Biochemist: The target is an HTH cro/C1-type domain-containing protein from Burkholderia.

Target sequence: MPQHNAAMPKPKSEKSIAFSKRLKHAVKNTVGRALRPKEFILEFQFRHHGEPVSTQAIYKWLNGTVIPKSENMATLVEWLKVDEHWLRYGPSPSAANPQAGSRDTKYPLQQETIELATKIESLSPNDRHMMEELVDRLYDGPPKPRDD

Starting minibinder: MPPLTPEDRREILAAAFPIYEVLERQDRRGGGGDEEEQAREDHEIYRELKRIARKYRDHPKDEVAEAVVEALFQ

Predicted starting complex, target first:
């Protein structure tokens, strides 16, 4: 048997296939049902700003051939209300590995974060509980840092 | 944001008709069309979708998008 492991290209399609599965999962969660490809295309185009994206390109996202560029990813993130890193790469190693989530030291908090925490502590017990629940719900998907 | 009224949905159905015509043309062609013609059709669909999005910008975006998809596929 000839050696077939030589020069095997890295399978780009594995990452693109995983992306398409997460995309379809996110659509079903957001819309409440699976969308046919043309329905998905219309939903995307309705929300997208900037230059139109070809239907062929969008089919490639759904078929697991291509991962969208940043501008198009931003439209999906805004529509589907998912974390961009999760959509693009899947669960982080720390989220998938319980040991990775057990960091022993905290990074120094930004002043703005300290101020927010102080305000939350000063709320009434009911309001504080509500804010704590909101933070707990949002924590699973930290937002991407903004360019300033 | 106010929800769409039944009159709004009727207006969206009418506004979606040019998009429906393009989609029907694409379906009759069966996907073997000229790349340049496909690009023009993609731009036409996009343009008409943006017109609807602008007209109903004061309504919930998810509801308007649902109404457009319903108009085109129901």
């Amino acid at each position: 048997m000839p050696q077939h492991n030589a020069a095997m290209p890295k399978p780009k399609s594995e990452k693109s296939i995983a992306f398409s599965k997460r995309l379809k999962h996110a659509v079903k969660n957001t819309v409440g049902r699976a969308l046919r490809p043309k329905e998905f295309i219309l939903e995307f185009q309705f929300r997208h700003h900037g230059e139109p994206v070809s239907t062929q390109a969008i089919y490639k996202w759904l078929n697991g051939t291509v991962i969208p560029k940043s501008e198009n990813m931003a439209t999906l993130v805004e529509w589907l209300k998912v974390d961009e890193h999760w959509l693009r790469y899947g669960p982080s190693p720390s989220a998938a590995n319980p040991q990775a989530g057990s960091r022993d030291t905290k990074y120094p908090l930004q002043q703005e974060t300290i101020e927010l925490a102080t305000k939350i502590e000063s709320l009434s017990p009911n309001d504080r509980h509500m804010m704590e629940e909101l933070v707990d719900r949002l924590y699973d998907g930290p937002p991407k840092p903004r360019d300033d | 944001m106010p929800p769409l009224t039944p009159e709004d949905r009727r207006e969206i159905l009418a506004a979606a008709f040019p998009i429906y015509e393009v989609l029907e043309r694409q379906d009759r062609r069966g996907g073997g069309g000229d790349e340049e013609e496909q690009a023009r059709e993609d731009h036409e669909i996009y343009r008409e979708l943006k017109r609807i999005a602008r007209k109903y910008r004061d309504h919930p975006k998810d509801e308007v998008a649902e109404a457009v998809v319903e108009a085109l596929f129901q």

Structural biologist: Every structure and every effect on binding here is a computational prediction, not a measurement.

Biochemist: What does the first trial, I19V+K61Y, do?

Structural biologist: It is predicted to weaken binding greatly. In helix 1, V19 grazes target L42 as isoleucine did. In helix 3, Y61 keeps the lysine's contact with target F46 and adds target H49, while binder Y46 leaves target Q45. These modest changes don't explain the loss.

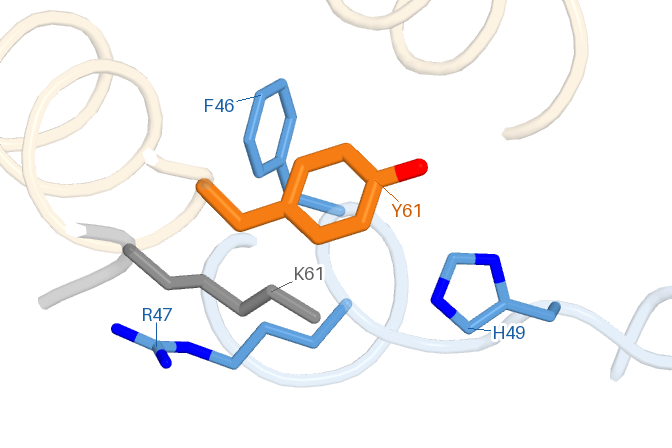
K61Y near target F46, R47 and H49, with the old side chain gray, the new one orange and target residues blue. These views use one predicted model apiece and draw its polar contacts as dashes; the text counts only contacts that most of the models share.

Biochemist: And I19Y+V64A?

Structural biologist: A large predicted loss, with no reliable placement on the target. Alanine may leave a gap where V64, in helix 3, met target F46, or tyrosine may crowd the edge near target L42.

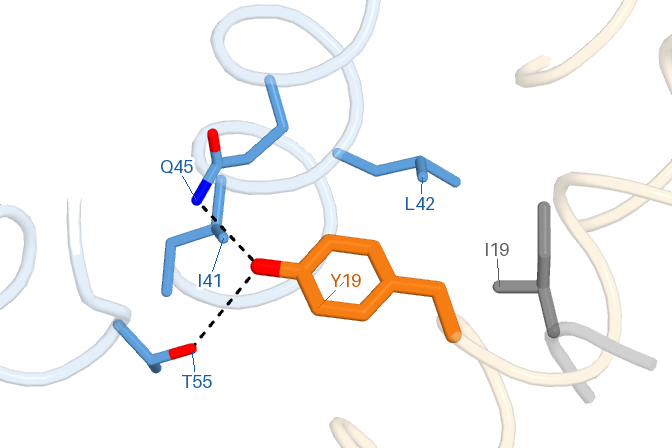
I19Y beside target I41, L42, Q45 and T55.

Biochemist: How about L23D+K50D+D62S?

Structural biologist: It is heavily disfavored by the calculation, and its pose is uncertain. L23 only brushed the target, but K50 in helix 2 hydrogen-bonded to the backbone of target Q45, F46 and H48, and D62 in helix 3 formed a salt bridge with target R47. Aspartate cannot donate to backbone carbonyls, and serine has no charge to offer arginine.

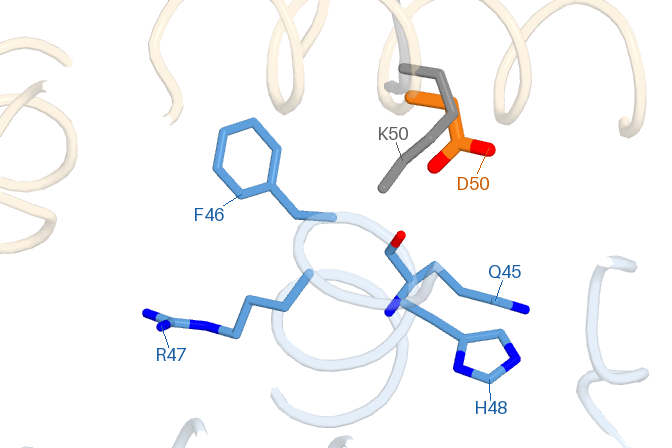
K50D laid onto the earlier pose, with target Q45, F46, R47 and H48.

Biochemist: What about L23Q+E66R?

Structural biologist: It comes out ahead in the prediction and becomes the incumbent. In helix 1, L23 skimmed target K38 and L42; glutamine skims only L42. In helix 3, E66 had no steady contact, whereas arginine just reaches target E43, and binder V69 gains target L42. Positive charge may suit that acidic neighborhood, though neither substitution is tested alone.

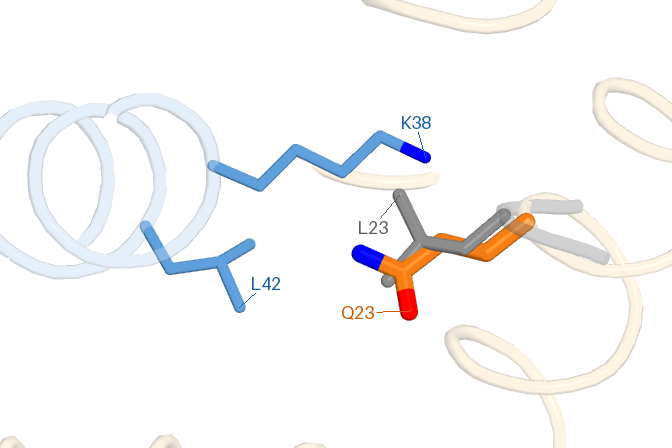
L23Q beside target K38 and L42.

Biochemist: With those carried forward, how does I19L+L49F+V64L fare?

Structural biologist: It is expected to be a much weaker binder, with no trustworthy pose. L49, in helix 2, lay against target L42, Q45 and F46, with binder V64 also on F46. All three replacements are hydrophobic, so shape is the likelier problem.

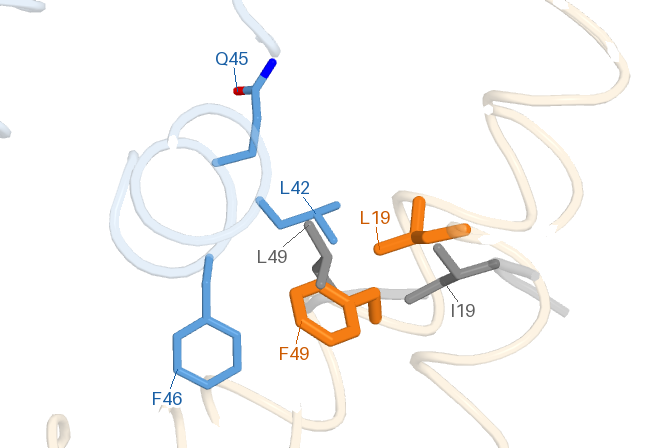
L49F and I19L laid onto the earlier pose, with target L42, Q45 and F46.

Biochemist: And G33I+A65P?

Structural biologist: Another large predicted loss, without a dependable complex. G33 sits in a loop, making no lasting target contact, while A65 rested on target F46. Proline could distort helix 3, and isoleucine could restrict the loop.

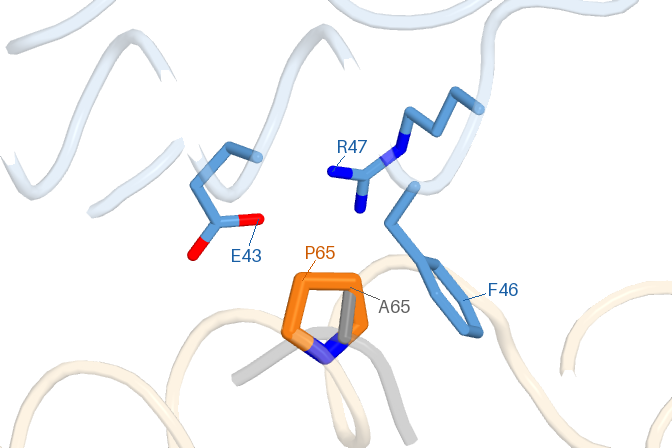
A65P near target E43, F46 and R47.

Biochemist: What happens with A53W+D62E?

Structural biologist: It falls far behind in the prediction. Glutamate preserves the salt bridge to target R47. In helix 2, W53 keeps alanine's contact with target F46 and adds target H49, but binder V69 loses target L42. The large ring may disturb the neighboring packing.

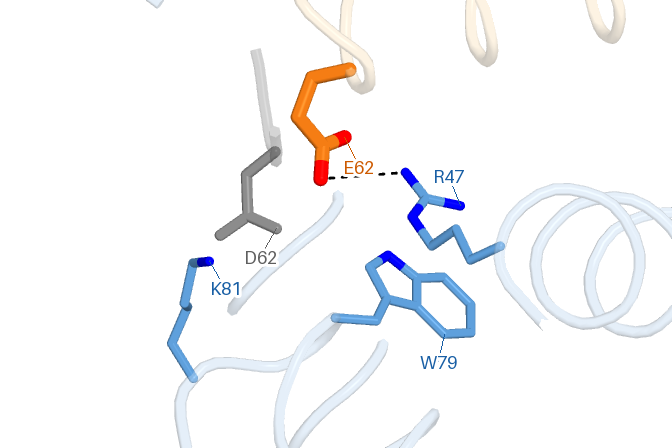
D62E with target R47, W79 and K81.

Biochemist: And K50L+A53D+D62H?

Structural biologist: The calculation strongly disfavors it and settles on no convincing pose. Leucine cannot make K50's hydrogen bonds to the target backbone, aspartate puts charge where A53 met target F46, and histidine gives up the acid that paired with target R47. Any could contribute.

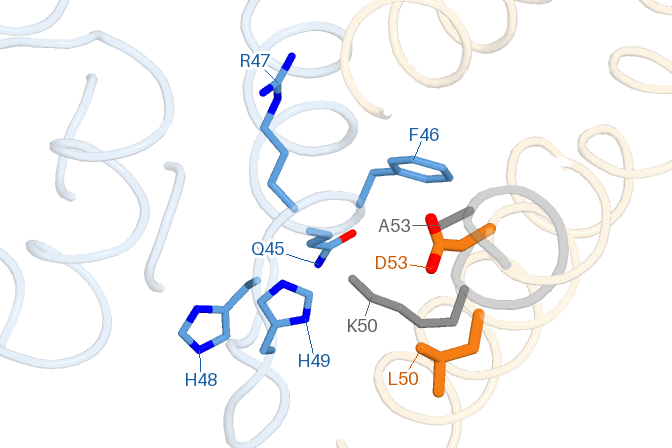
K50L and A53D with target Q45, F46, R47, H48 and H49.

Biochemist: What does Q23H+V64I+F73L give?

Structural biologist: Essentially no predicted change, so the incumbent stays. H23 sits more fully on target L42, and I64 keeps target F46. In helix 3, L73 retains the phenylalanine's contacts with target K38, E39 and L42, dropping only R36. Binder K50 and I52 gain packing on target F46, so small gains and losses may cancel.

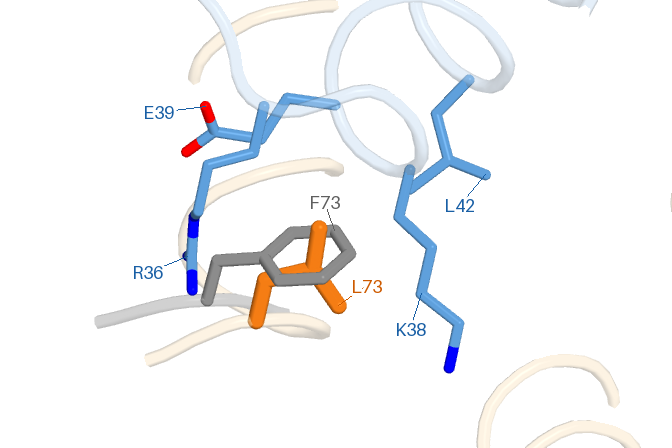
F73L with target R36, K38, E39 and L42.

Biochemist: How about A65R+V69Y?

Structural biologist: It is predicted to weaken binding sharply, and its placement is doubtful. A65 faced target F46, while V69 nestled among target E39, L42 and E43. Much larger side chains probably keep helix 3 from approaching so closely.

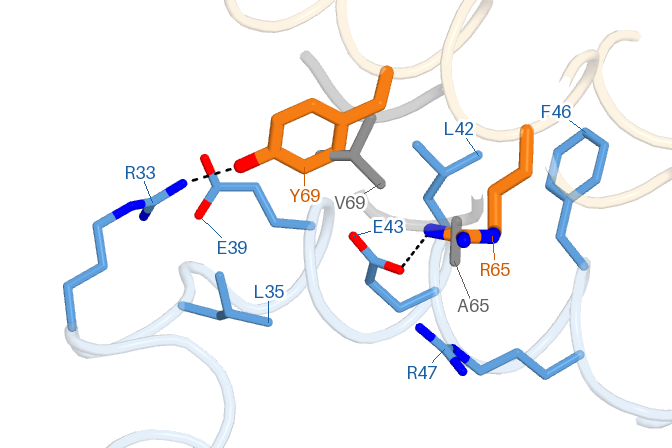
V69Y and A65R with target R33, L35, E39, L42, E43, F46 and R47.

Biochemist: And Y46I+A53M?

Structural biologist: It is expected to be a weaker binder. In helix 2, isoleucine still meets target Q45 and P52 but lacks tyrosine's hydrogen bonds to the backbone of target H48 and G50. M53 adds target H49 to F46, while binder K50 loses its bond to the target F46 backbone and binder V69 leaves target L42. Losing the ring or enlarging position 53 could be responsible.

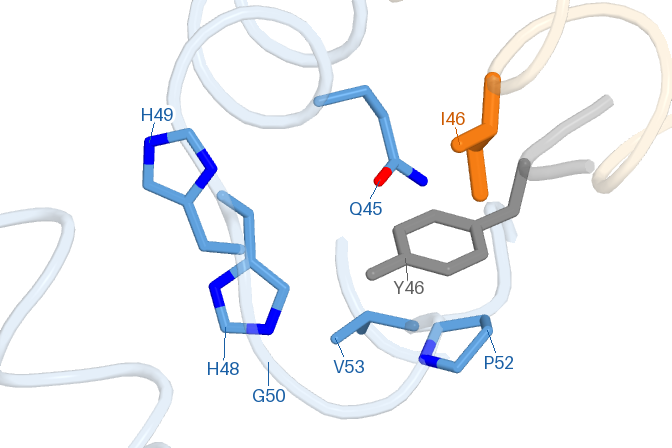
Y46I with target Q45, H48, H49, G50, P52 and V53.

Biochemist: What of D42E+A65L?

Structural biologist: A large predicted loss, and the pose shifts. In helix 2, E42 keeps aspartate's hydrogen bonds to target T55 but leaves target S54. L65 touches target E43 as well as F46. Binder Q26 and E35 find new contacts, including a salt bridge from E35 to target K60, but binder Y46 loses its backbone bonds and target P52. The longer side chains may push the binder out of register.

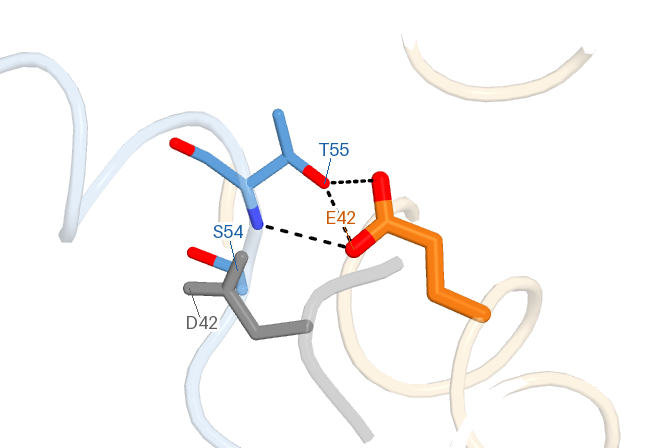
D42E with target S54 and T55, the old binder laid onto the new pose.

Biochemist: And Q23A+Q38N?

Structural biologist: It comes out far behind in the prediction. A23 no longer reaches target L42, and binder V69 loses it too. In helix 2, Q38 hydrogen-bonded to target Q56, which the shorter asparagine only brushes. Reach may matter at these edges.

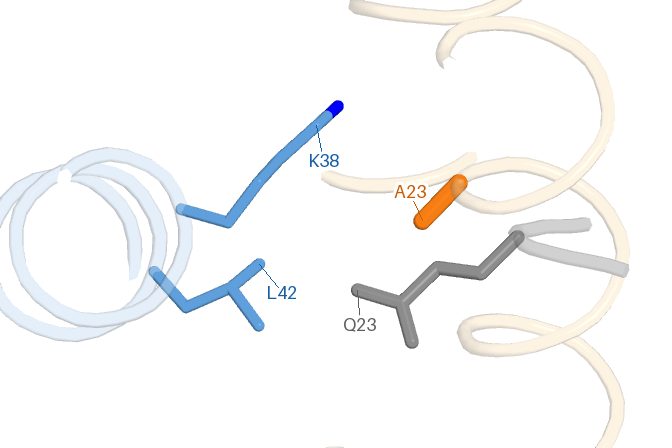
Q23A beside target K38 and L42.

Biochemist: What about H43R+Y46F+K61P?

Structural biologist: The prediction is about level, and the incumbent stays. Binder positions 43 and 61 now only graze their partners, target P52 and F46. The new phenylalanine keeps target Q45 and P52 without tyrosine's hydrogen bonds, which suggests the ring matters more than the hydroxyl.

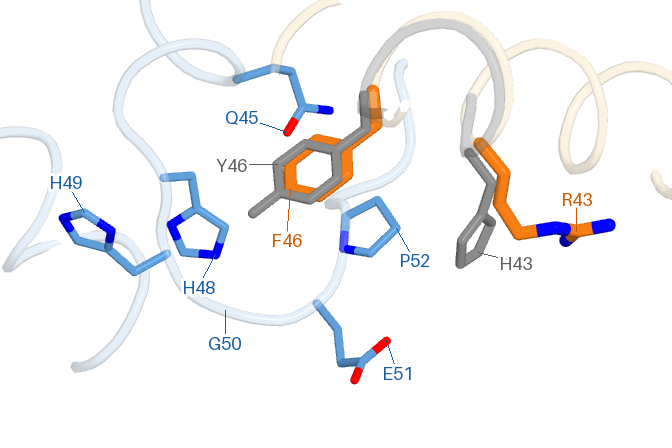
Y46F and H43R with target Q45, H48, H49, G50, E51 and P52.

Biochemist: How does Q38R+V64P+R66K do?

Structural biologist: It is strongly disfavored by the calculation, with no credible pose. It replaces the glutamine bonded to target Q56 and puts proline in helix 3, where valine met target F46. Either seems a likelier cause than lysine, which conserves the charge near target E43.

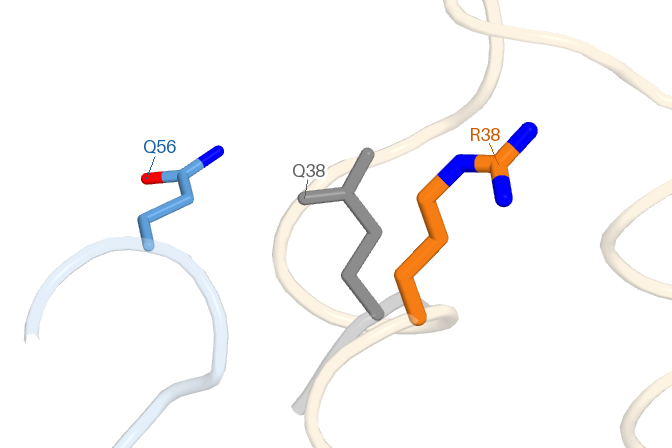
Q38R laid onto the earlier pose, with target Q56.

Biochemist: And L49I+A53F?

Structural biologist: It is expected to be a far weaker binder. I49 keeps target Q45 and F46 but loses L42, and F53 stays on target F46. Binder I52, K61 and V68 gain contacts, yet binder Y46 and K50 each lose a bond to the target backbone. Reshaping the core plausibly unsettles those bonds.

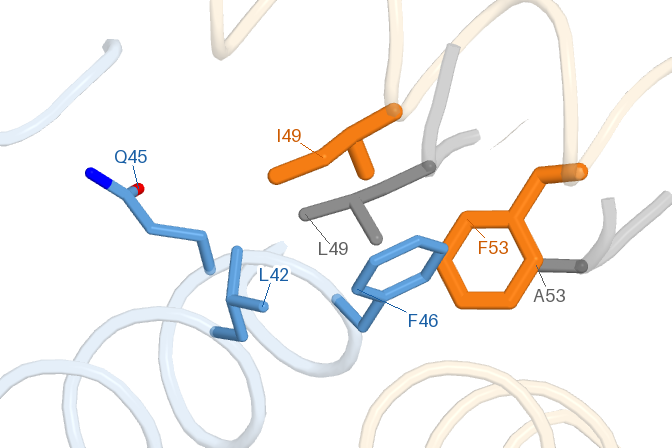
L49I and A53F with target L42, Q45 and F46.

Biochemist: What about L49I+I52K+K61R?

Structural biologist: A large predicted loss, with the pose unresolved. All three original residues touched target F46, though I52 in helix 2 did so only lightly. Isoleucine may fit poorly at 49, and K52 brings charge beside the hydrophobic patch, but their effects can't be separated from R61's.

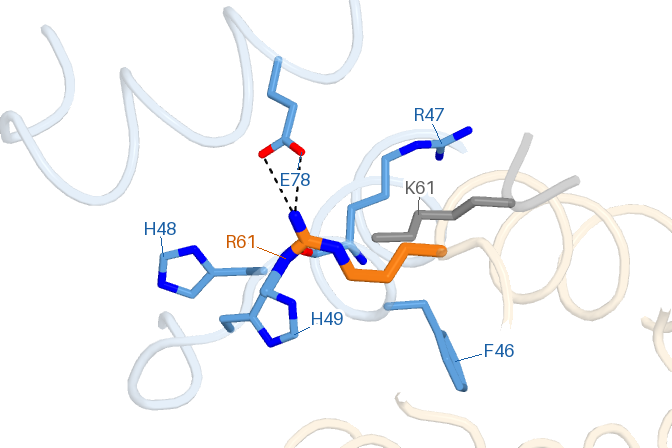
K61R with target F46, R47, H48, H49 and E78.

Biochemist: And Y46R+V69L+F73R?

Structural biologist: It is predicted to weaken binding. Binder R46 keeps target Q45 and P52 but loses the backbone bonds, and L69 retains only target E39. R73 abandons the phenylalanine's patch and lies against target R33, where like charges may repel. Binder H43 and K50 also lose contacts.

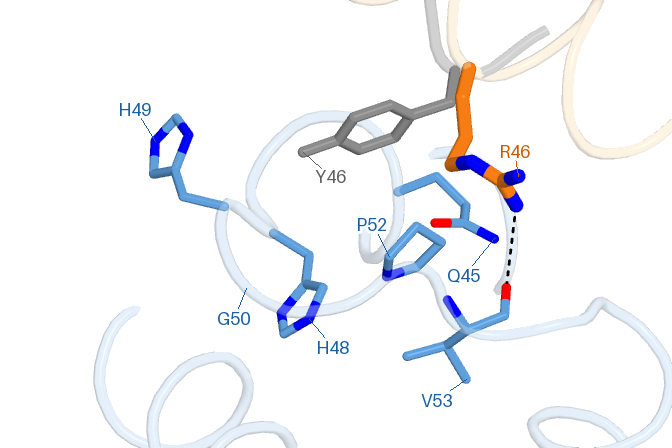
Y46R with target Q45, H48, H49, G50, P52 and V53.

Biochemist: What does D8N+E41D+H43K do?

Structural biologist: It is favored by the calculation and becomes the incumbent. Positions 8 in helix 1 and 41 in helix 2 make no steady target contact before or after, and K43 touches target P52 less than histidine did. Binder Y46 gains target E51, and binder I52 settles onto target F46. Added positive charge near target E51 might help, but the contacts offer no clear cause.

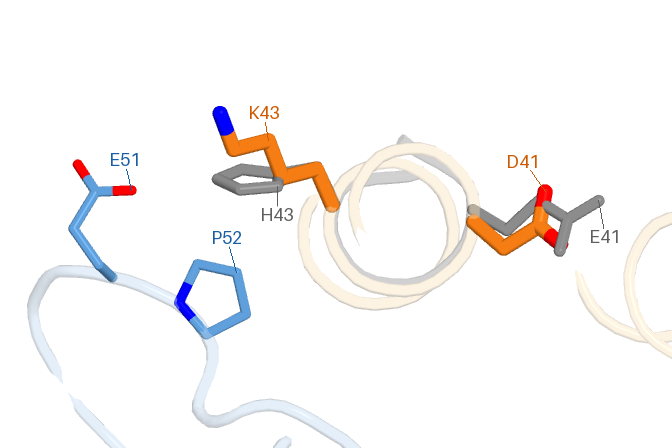
H43K and E41D near target E51 and P52.

Biochemist: Which design is best overall?

Structural biologist: That one, carrying D8N+L23Q+E41D+H43K+E66R. It is predicted to bind far more strongly than the start, with a confidently modelled interface.

Final sequence: MPPLTPENRREILAAAFPIYEVQERQDRRGGGGDEEEQARDDKEIYRELKRIARKYRDHPKDEVARAVVEALFQ

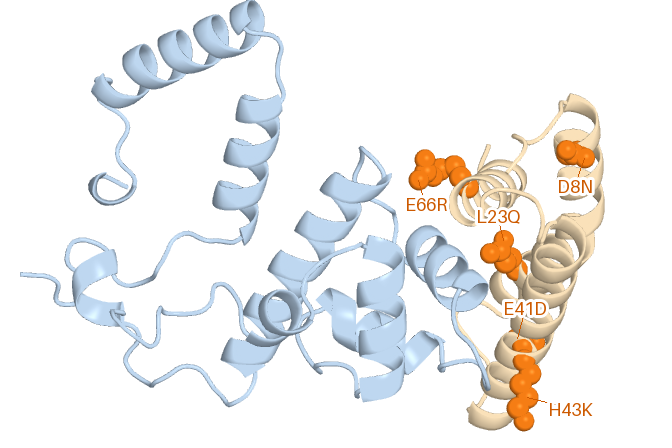
The final complex, target pale blue and binder pale orange, with side chains that differ from the start as orange spheres.

Biochemist: So what does this target want from a binder?

Structural biologist: The predictions favor a close hydrophobic fit around target F46 and L42: leucine at binder 49, small alanines at 53 and 65, valine or isoleucine at 64, valine at 69, and hydrophobes at 52, 72 and 73. Binder 46 appears to need an aromatic ring against target Q45 and P52.

Around that core, the favored designs keep binder D27 paired with target K38, D62 with target R47, D42 bonded to target T55, and K50 bonded to the target backbone. The gains come with changes at the rim or beyond, including positive charges at binder 43 and 66.

Since substitutions always come in groups, the warnings are inferences: avoid bulk or charge at binder 53 and 65, reshaping 49, proline at 64 or 65, and arginine at 73 near target R33. Extra contacts alone do not bring a predicted gain.